# Antibody Fv design against a Streptomyces cold shock domain-containing protein

The target is a cold shock domain-containing protein from an unclassified Streptomyces.

Target sequence: MPRGVVKWFSPEKRWGVIARKEEEPDARVDSVAIQGCFRDQGLRAGDRVVFDVIVDSEGVRAENVRRAGGCC

Starting Fv (heavy chain H: and light chain L:, each numbered sequentially; target residues take no prefix): VH: EVQLVESGGGVVQPGGSLRLSCAASGFTFSDYFMHWVRQAPGKGLEWVSVIGFDPSLTYYADSVKGRFSISRDDSKNSLYLQMNSLRTEDTALYYCAKDLLLLLGGLFYGYYGMDVWGQGTTVTVSS VL: QSVLTQPPSASGTPGQRVTISCSGSSSNIGFGYVNWYQQLPGTAPKLLIYSNNKRPSGVPDRFSGSKSGTSASLAISGLQSEDEADYYCAADEIPFGGVFGGGTKLTVL

Here is the predicted structure of the unmutated complex.
């Protein structure tokens, strides 16, 4: 299951970037893709997450983004 | 033409304060992460601080945390660094730098690719 | 002591290929992207390489970057006298920040 670390997340703009493994490009995360307890709290730099990877003409995005290792 | 011009440097005693400014032109300032980088005389580059296009996104090098504060005023195309409790080891040339940001096509590559730098402003902390 | 380790100096003769190493850790080079900066005497730094191996517009293709594990390398082929400068590697660091190497002074003999 894809894992990463939040590089940054803008609460005002409601999107951010997740760093992945060394050889994989960073993924964009929009607030609407966040699930679980992060949904109300938002993401912060350093949060460890798991997610689905979507690659399309707009780039690399993360979907179903939630805390790595389970519950809040 | 993209330009960054720093100002506000000077000579202060230890414990003093200075506020540096960086005037930006030639690009949409509000879209970019902005950096401060310093270089002590005869020494290498040291990253100091970054601020995002969302001004609440701030981060500092450990050597300046709690003493320096980065801010921006997008209406004036200006970046600032408030430096308090200055020490002799803060003596350096302070550069303002624009992050490289590739927004086209939704691609985002590293935000510490500083593609445009100012000329720097000198800060000297001595008794 | 900088977080990223570079040799303090390097040298070569015109036409030669030189490499400059940059050694880090899993929290910086092993995690994120590596950039390289050139600083000519008395000038501001210039972005030479970004995203490990990409060149900005205007940077000749004789400059190349690479990354493997927790180390990175800058290669300069066809060395020219105007390449005499200080060279810095830089990397992202977890969770949010950047670090520089100590710099390498390149002398063209």
């Amino acid at each position: 299951m894809p894992r990463g670390v939040v590089k940054w997340f803008s609460p005002e703009k409601r999107w951010g970037v997740i760093a992945r493994k060394e050889e994989e490009p960073d993924a964009r995360v929009d607030s609407v893709a966040i699930q679980g307890c992060f949904r109300d709290q938002g993401l912060r730099a350093g949060d460890r997450v798991v997610f689905d990877v979507i690659v399309d003409s707009e780039g690399v995005r993360a979907e179903n983004v939630r805390r790595a290792g389970g519950c809040c | 033409e993209v330009q960054l011009v720093e100002s506000g440097g000077g000579v202060v005693q230890p414990g003093g304060s200075l506020r540096l400014s960086c005037a930006a032109s030639g690009f949409t300032f509000s879209d970019y992460f902005m950096h401060w980088v310093r270089q002590a005389p005869g020494k290498g580059l040291e990253w100091v601080s970054v601020i995002g296009f969302d001004p609440s996104l701030t981060y500092y090098a450990d050597s300046v945390k709690g003493r320096f504060s980065i801010s921006r005023d997008d209406s004036k195309n200006s970046l600032y660094l408030q430096m308090n409790s200055l020490r002799t080891e803060d003596t350096a040339l302070y550069y303002c730098a624009k992050d490289l940001l590739l927004l086209l096509g939704g691609l985002f590559y590293g935000y510490y690719g500083m593609d445009v730098w100012g000329q720097g402003t000198t800060v000297t902390v001595s008794s | 002591q900088s977080v990223l380790t570079q040799p303090p100096s390097a040298s070569g003769t015109p036409g030669q290929r030189v490499t400059i190493s940059c050694s880090g850790s899993s929290s910086n080079i092993g995690f994120g992207y590596v950039n390289w900066y050139q600083q000519l005497p008395g000038t501001a730094p210039k972005l030479l390489i970004y995203s490990n191996n990409k060149r900005p517009s205007g940077v000749p293709d004789r400059f190349s970057g690479s990354k493997s594990g927790t180390s990175a390398s800058l290669a300069i082929s066809g060395l020219q006298s105007e390449d005499e400068a200080d060279y810095y590697c830089a990397a992202d660091e977890i969770p949010f920040g950047g670090v520089f190497g100590g710099g390498t002074k390149l002398t063209v003999l």

All structures here are computed, and every statement about binding rests on a prediction for the modelled interface, not on a measurement.

## 1. H:G105H/H:Y111K

With H:G105H/H:Y111K, both in CDR-H3, the Fv is a poorer predicted binder than the starting design. Beforehand, H:G105 only grazes S57, E58 and G59, and H:Y111 lies at the edge of K7 and W8. The variant cannot be placed reliably on the target, so its contacts are unknown. Histidine may restrict a loop that glycine keeps flexible, or the new lysine may be repelled by K7. The starting sequence remains the working design.

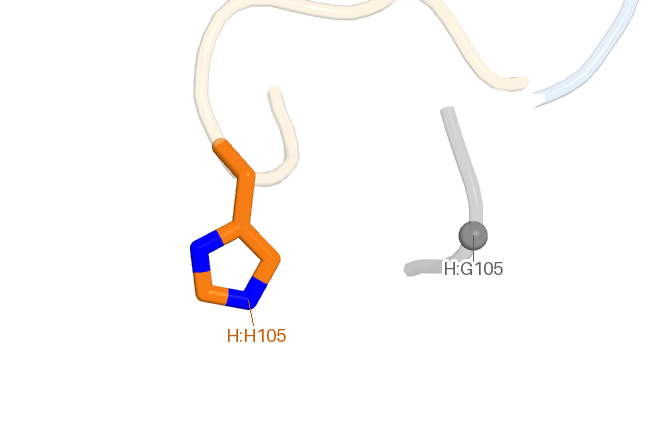
H:G105H laid onto the earlier design's pose, with no target residue near enough to draw; close-ups show the old side chain in gray, the new one in orange and target residues in blue. Each close-up shows one of several predicted models, with close polar atoms joined by dashes; the text follows the consensus of the predictions, so the two can differ.

## 2. H:L57I/H:G105S

Predicted binding is about the same after H:L57I/H:G105S. In CDR-H2, H:L57 rests against W8 and S10, and isoleucine keeps that footing while also reaching F9, as suits a hydrophobic residue of the same size. H:S105 makes no lasting contact. Nearby in CDR-H3, H:Y109 picks up R28 while H:F108 leaves W15, so gains and losses may cancel. Neither substitution is kept.

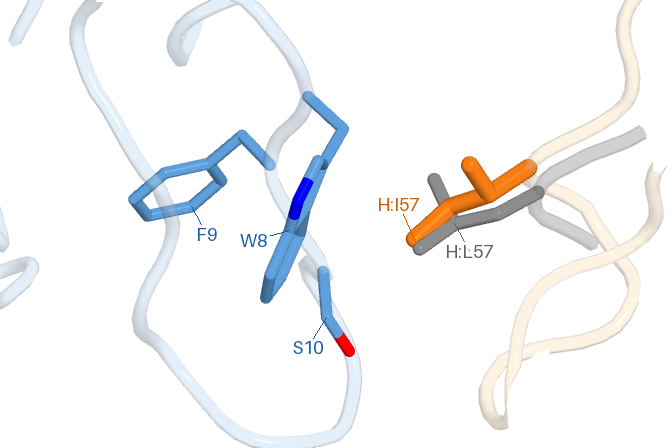
H:L57I with target residues W8, F9 and S10.

## 3. H:F53Y/H:D54E

The CDR-H2 pair H:F53Y/H:D54E gives a far poorer predicted binder. In the working design, H:F53 lies against W8, K13 and W15, while H:D54 hydrogen-bonds to S10 and to the backbone of E12, despite the nearby negative charge of the E12 side chain.

Both substitutions look conservative, yet no dependable pose emerges. The added hydroxyl may fit badly among the tryptophans, or the longer glutamate may overshoot the aspartate's hydrogen-bond partners. The working design is unchanged.

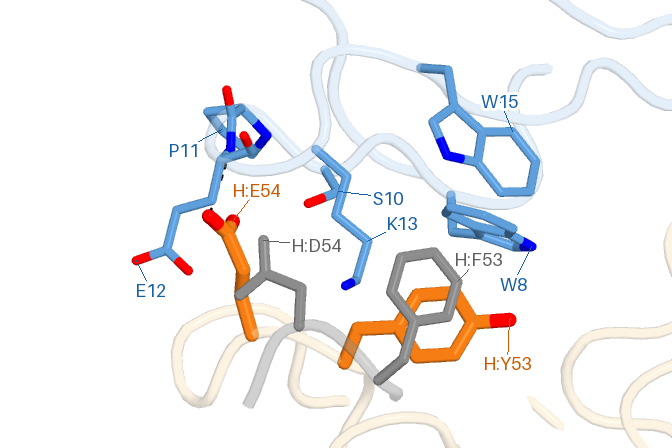
H:D54E and H:F53Y with target residues W8, S10, P11, E12, K13 and W15.

## 4. H:D54L/H:L57E

H:D54L/H:L57E is also a much poorer predicted binder, and its placement on the target is uncertain. Leucine at H:54 removes the like charge beside E12, but its side chain cannot form the hydrogen bonds that aspartate makes. Glutamate at H:57 puts a charge where a hydrophobic side chain covers W8 and S10. Either mismatch could account for the result, and both substitutions are dropped.

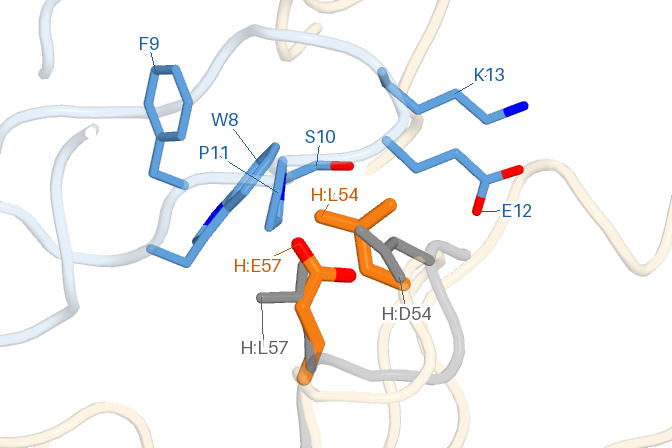
H:D54L and H:L57E laid onto the earlier design's pose, with target residues W8 through K13.

## 5. H:Y32S/H:G52L

Combining H:Y32S in CDR-H1 with H:G52L in CDR-H2 yields a better predicted binder. Position H:32 has no persistent contact as either tyrosine or serine. H:G52 has none either, but leucine there reaches W8, joining H:F33 and H:F53 around the indole ring. In CDR-H3, H:Y112 now leans on K7 and hydrogen-bonds to W8.

Fuller burial of the tryptophan is a plausible reason for the gain, although the serine may contribute indirectly. This variant becomes the working design.

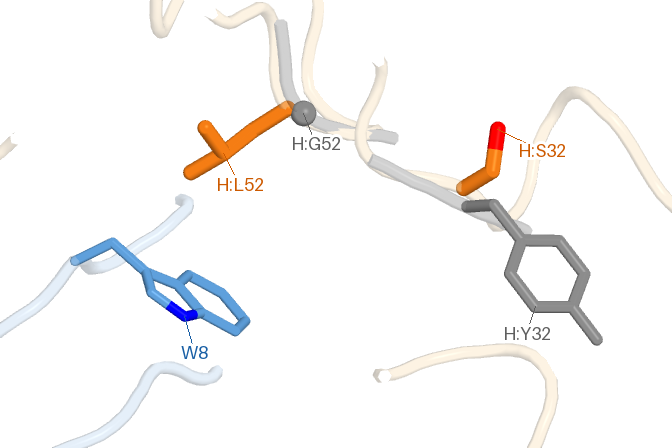
H:G52L and H:Y32S with target residue W8.

## 6. H:L101F/L:F96R

The variant H:L101F/L:F96R is a better predicted binder than the working design from variant 5. H:L101, in CDR-H3, has no regular partner on the target, whereas phenylalanine extends to W8. In CDR-L3, L:F96 has been lying against K7, and the arginine that replaces it makes no stable contact.

Elsewhere in CDR-H3, H:L103 gains W15, and H:F108 gains D26 and R28. Another aromatic ring against W8 and a more closely seated loop may outweigh the lost light-chain contact, but the substitutions are not tested separately. Both are carried forward.

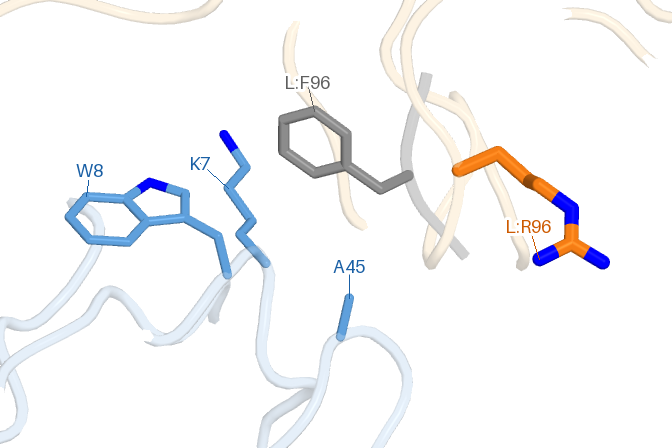
L:F96R with target residues K7, W8 and A45.

## 7. H:L57V/L:D92I

A far poorer predicted binder results from H:L57V/L:D92I. In the working design, H:L57 touches S10, and L:D92 in CDR-L3 forms a salt bridge with K7. Valine shortens the first side chain, and isoleucine removes the charge of the second. Weakening both places together may be too much, but without a trustworthy pose the cause stays open. The working design stays at variant 6.

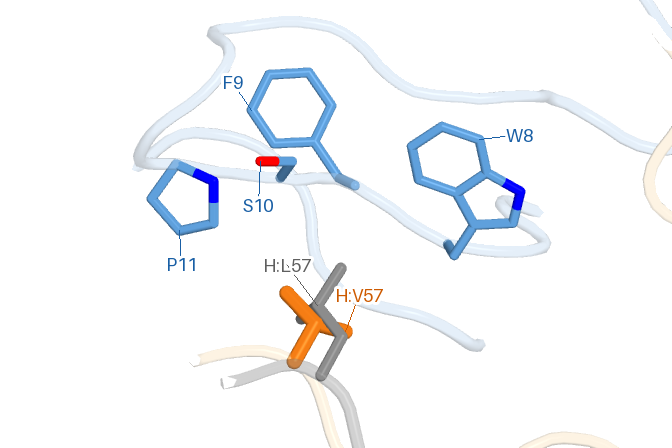
H:L57V with target residues W8, F9, S10 and P11.

## 8. H:D54T/H:L103F

H:D54T/H:L103F leaves the Fv a much poorer predicted binder. Before the change, H:D54 hydrogen-bonds to S10 and H:L103 sits against W15. Afterwards the complex has no well-defined arrangement. Threonine can form hydrogen bonds, but it is branched and uncharged and may miss the geometry of aspartate, while phenylalanine may crowd W15.

Glutamate, leucine and threonine at H:54 all accompany large losses. That suggests a need for aspartate, although each comes with a second substitution. This pair is set aside.

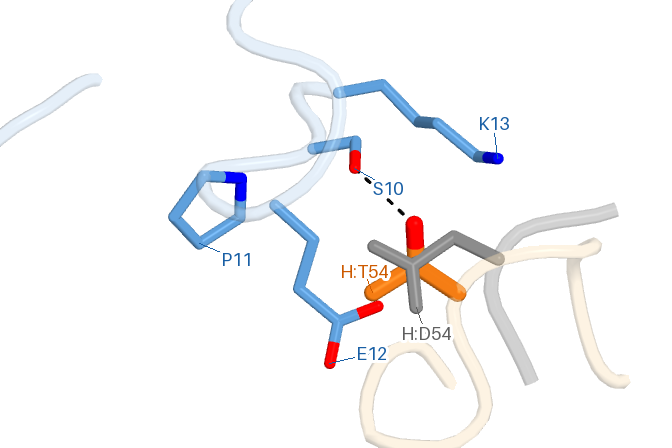
H:D54T with target residues S10, P11, E12 and K13.

## 9. H:F101A/L:G30S

With H:F101A/L:G30S, the design is a poorer predicted binder. Alanine cannot span the distance to W8 that H:F101 covers. CDR-H3 also loosens elsewhere: H:F108 loses D26 and R28, and H:Y112 loses its hydrogen bond to W8.

In CDR-L1, L:G30 only brushes E22, and L:S30 forms a backbone-to-backbone hydrogen bond with it. That peripheral bond apparently does not make up for the packing lost at the centre. Neither substitution is adopted.

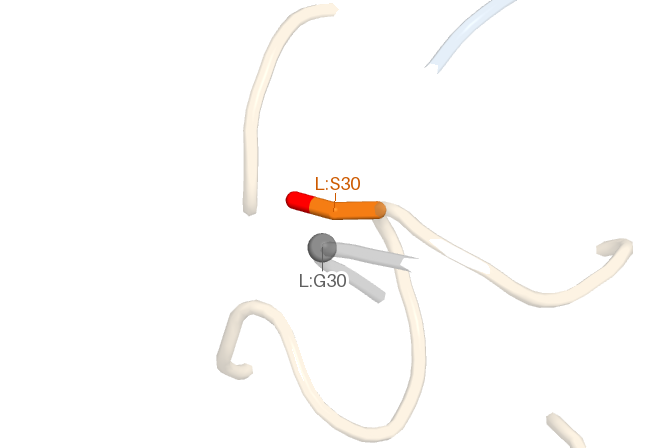
L:G30S, with no target residue close enough to be drawn.

## 10. H:F101W/L:I94N

H:F101W/L:I94N likewise makes a poorer predicted binder. Tryptophan at H:101 contacts W15 instead of W8. H:Y111 moves onto W8, but H:L103 loses W15, H:F108 loses R28 and H:Y112 loses K7. In CDR-L3, L:I94 makes a hydrophobic contact with V5, whereas the polar asparagine only skims V5 and G46.

Taken with variant 9, this suggests that phenylalanine is a suitable size for H:101, although the weaker contact with V5 could also explain the decline. The working design keeps H:F101 and L:I94.

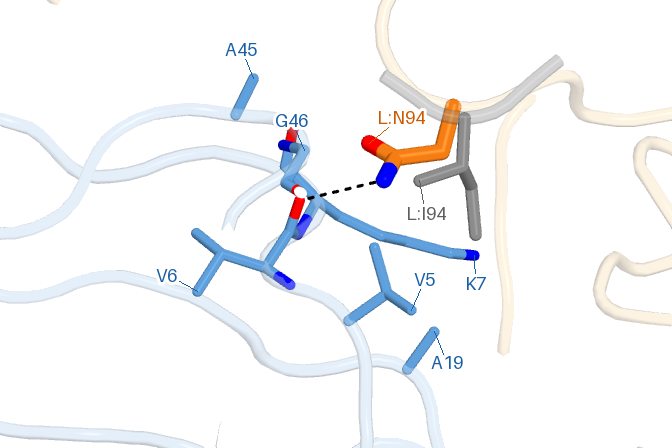
L:I94N with target residues V5, V6, K7, A19, A45 and G46.

## 11. L:Y33H/L:D92E

The light-chain pair L:Y33H/L:D92E is neither a clearly better nor a clearly poorer predicted binder. L:Y33, in CDR-L1, lightly touches K7, E24, P25 and D26, and histidine stays in similarly loose contact with K7 and D26. Glutamate at L:92 preserves the salt bridge, probably because the flexible K7 side chain can accommodate a longer partner. The variant is not taken forward.

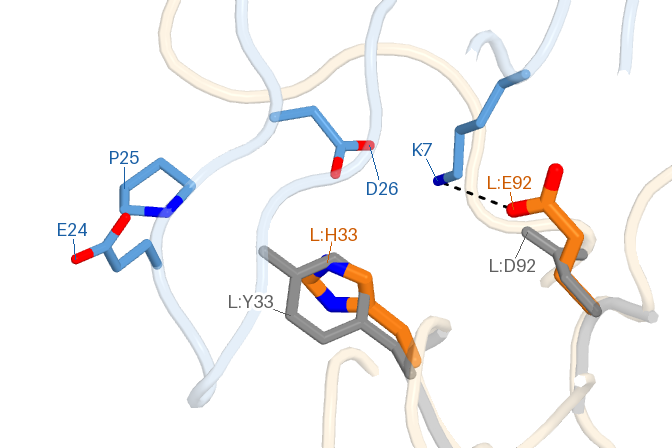
L:Y33H and L:D92E with target residues K7, E24, P25 and D26.

## 12. H:Y112D/L:D92I

H:Y112D/L:D92I produces a better predicted binder. H:Y112 gives up its contact with K7 and its hydrogen bond to W8, and the new aspartate sits near the like-charged D26. At L:92, the salt bridge gives way to isoleucine packing against K7, whose long aliphatic stem can accept a hydrophobic neighbour.

These local changes alone do not explain the gain, which may come from a rearrangement of CDR-H3. H:F108 leaves W15, V17 and D26, while H:Y109 settles onto W15 and V17 and makes a backbone hydrogen bond to W8. L:D92I also appears in variant 7, so its value may depend on the surrounding sequence, or H:L57V may drive that earlier loss. This variant becomes the working design.

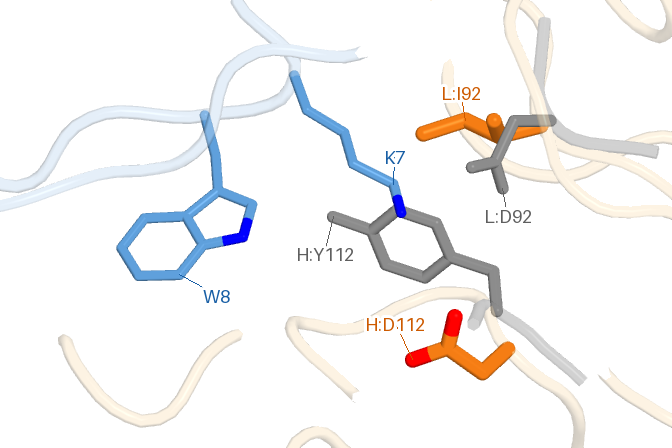
H:Y112D and L:D92I with target residues K7 and W8.

## 13. H:L104I/H:D112Y

Against the new working design, H:L104I/H:D112Y is a far poorer predicted binder. Position H:104 has no sustained contact as either leucine or isoleucine. Restoring tyrosine at H:112 removes the like charge near D26 but does not recover its earlier contacts. Meanwhile H:Y109 loses W15, V17 and its backbone hydrogen bond to W8. The substitutions therefore seem to act through the shape of the loop, and both are discarded.

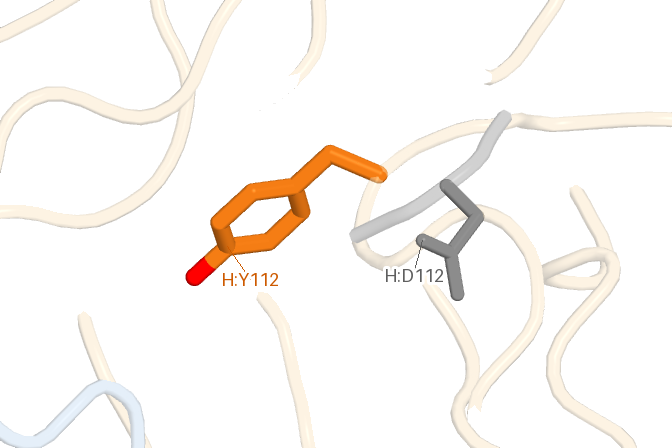
H:D112Y, with the old binder laid onto the new pose and no target residue near enough to draw.

## 14. H:L52F/H:F53P

Changing adjacent CDR-H2 residues with H:L52F/H:F53P gives a much poorer predicted binder, for which no convincing pose is found. In the working design, H:L52 fits against W8, and H:F53 spans W8, K13 and W15. Phenylalanine may be too bulky for H:52, while proline removes the aromatic ring at H:53 and constrains the backbone next to H:D54. The working design is retained.

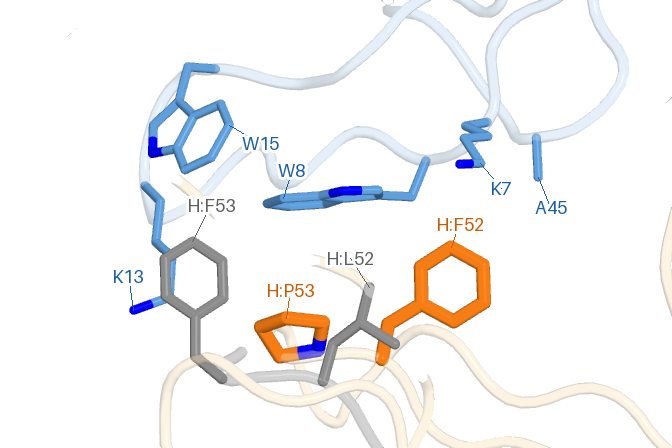
H:F53P and H:L52F with target residues K7, W8, K13, W15 and A45.

## 15. H:D112Y/L:Y33R

The Fv carrying H:D112Y/L:Y33R is a far poorer predicted binder. Tyrosine at H:112 makes only glancing contact with K7 and D26. In the working design, L:Y33 lies against D26 and hydrogen-bonds to its backbone. Arginine instead bonds to the backbone of E24 and forms no salt bridge with this acidic loop. L:I92 also loses K7.

Both returns to H:Y112 accompany large losses, which points to a role for the aspartate, though neither isolates it. This variant is not kept.

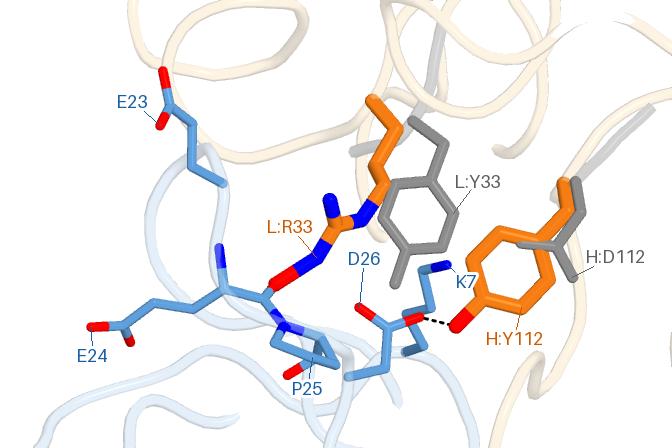
L:Y33R and H:D112Y with target residues K7, E23, E24, P25 and D26.

## Final design

The best design overall is variant 12, which carries H:Y32S/H:G52L/H:L101F/H:Y112D/L:D92I/L:F96R. It is a far better predicted binder than the starting Fv, and its interface is modelled with moderate confidence.

Final sequence: VH: EVQLVESGGGVVQPGGSLRLSCAASGFTFSDSFMHWVRQAPGKGLEWVSVILFDPSLTYYADSVKGRFSISRDDSKNSLYLQMNSLRTEDTALYYCAKDLFLLLGGLFYGYDGMDVWGQGTTVTVSS VL: QSVLTQPPSASGTPGQRVTISCSGSSSNIGFGYVNWYQQLPGTAPKLLIYSNNKRPSGVPDRFSGSKSGTSASLAISGLQSEDEADYYCAAIEIPRGGVFGGGTKLTVL

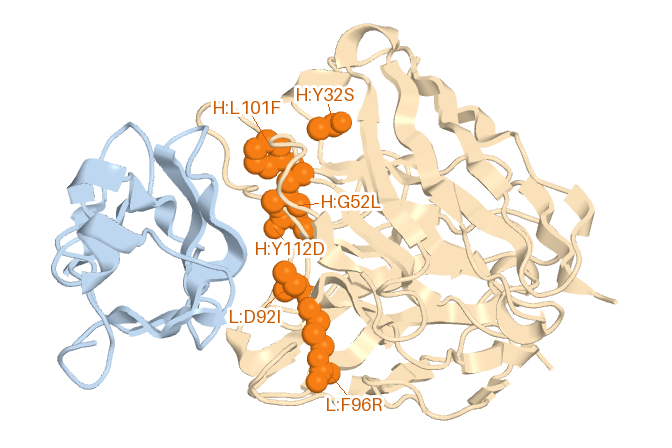
The whole final complex, with the target in pale blue, the binder in pale orange and the side chains that differ from the start as orange spheres.

## What this target wants from a binder

The predictions favor hydrophobic and aromatic cover for the strand residues W8 and W15. H:F33, H:L52, H:F53 and H:F101 surround W8, while H:F53, H:F101 and H:Y109 meet W15. Beside them, S10 appears to suit the short hydrogen-bonding H:D54, with leucine or isoleucine at H:57.

Along the strand leading to W8, the models favor backbone hydrogen bonds from H:Y109 to W8 and from H:G110 to K7. K7 accepts either an acidic partner or, in the final arrangement, packing from H:Y111, L:I92 and L:I94. V5 is covered by the hydrophobic L:I94 and L:F31, and L:Y33 holds D26.

Since every variant pairs substitutions, the cautions for single positions are inferences. The predictions argue against replacing H:F53 or H:D54, shortening or charging H:57, resizing H:F101, and restoring H:Y112 alongside L:I92. They also discourage judging by charge alone, because the design they favor most gives up a salt bridge and tolerates aspartates near both E12 and D26.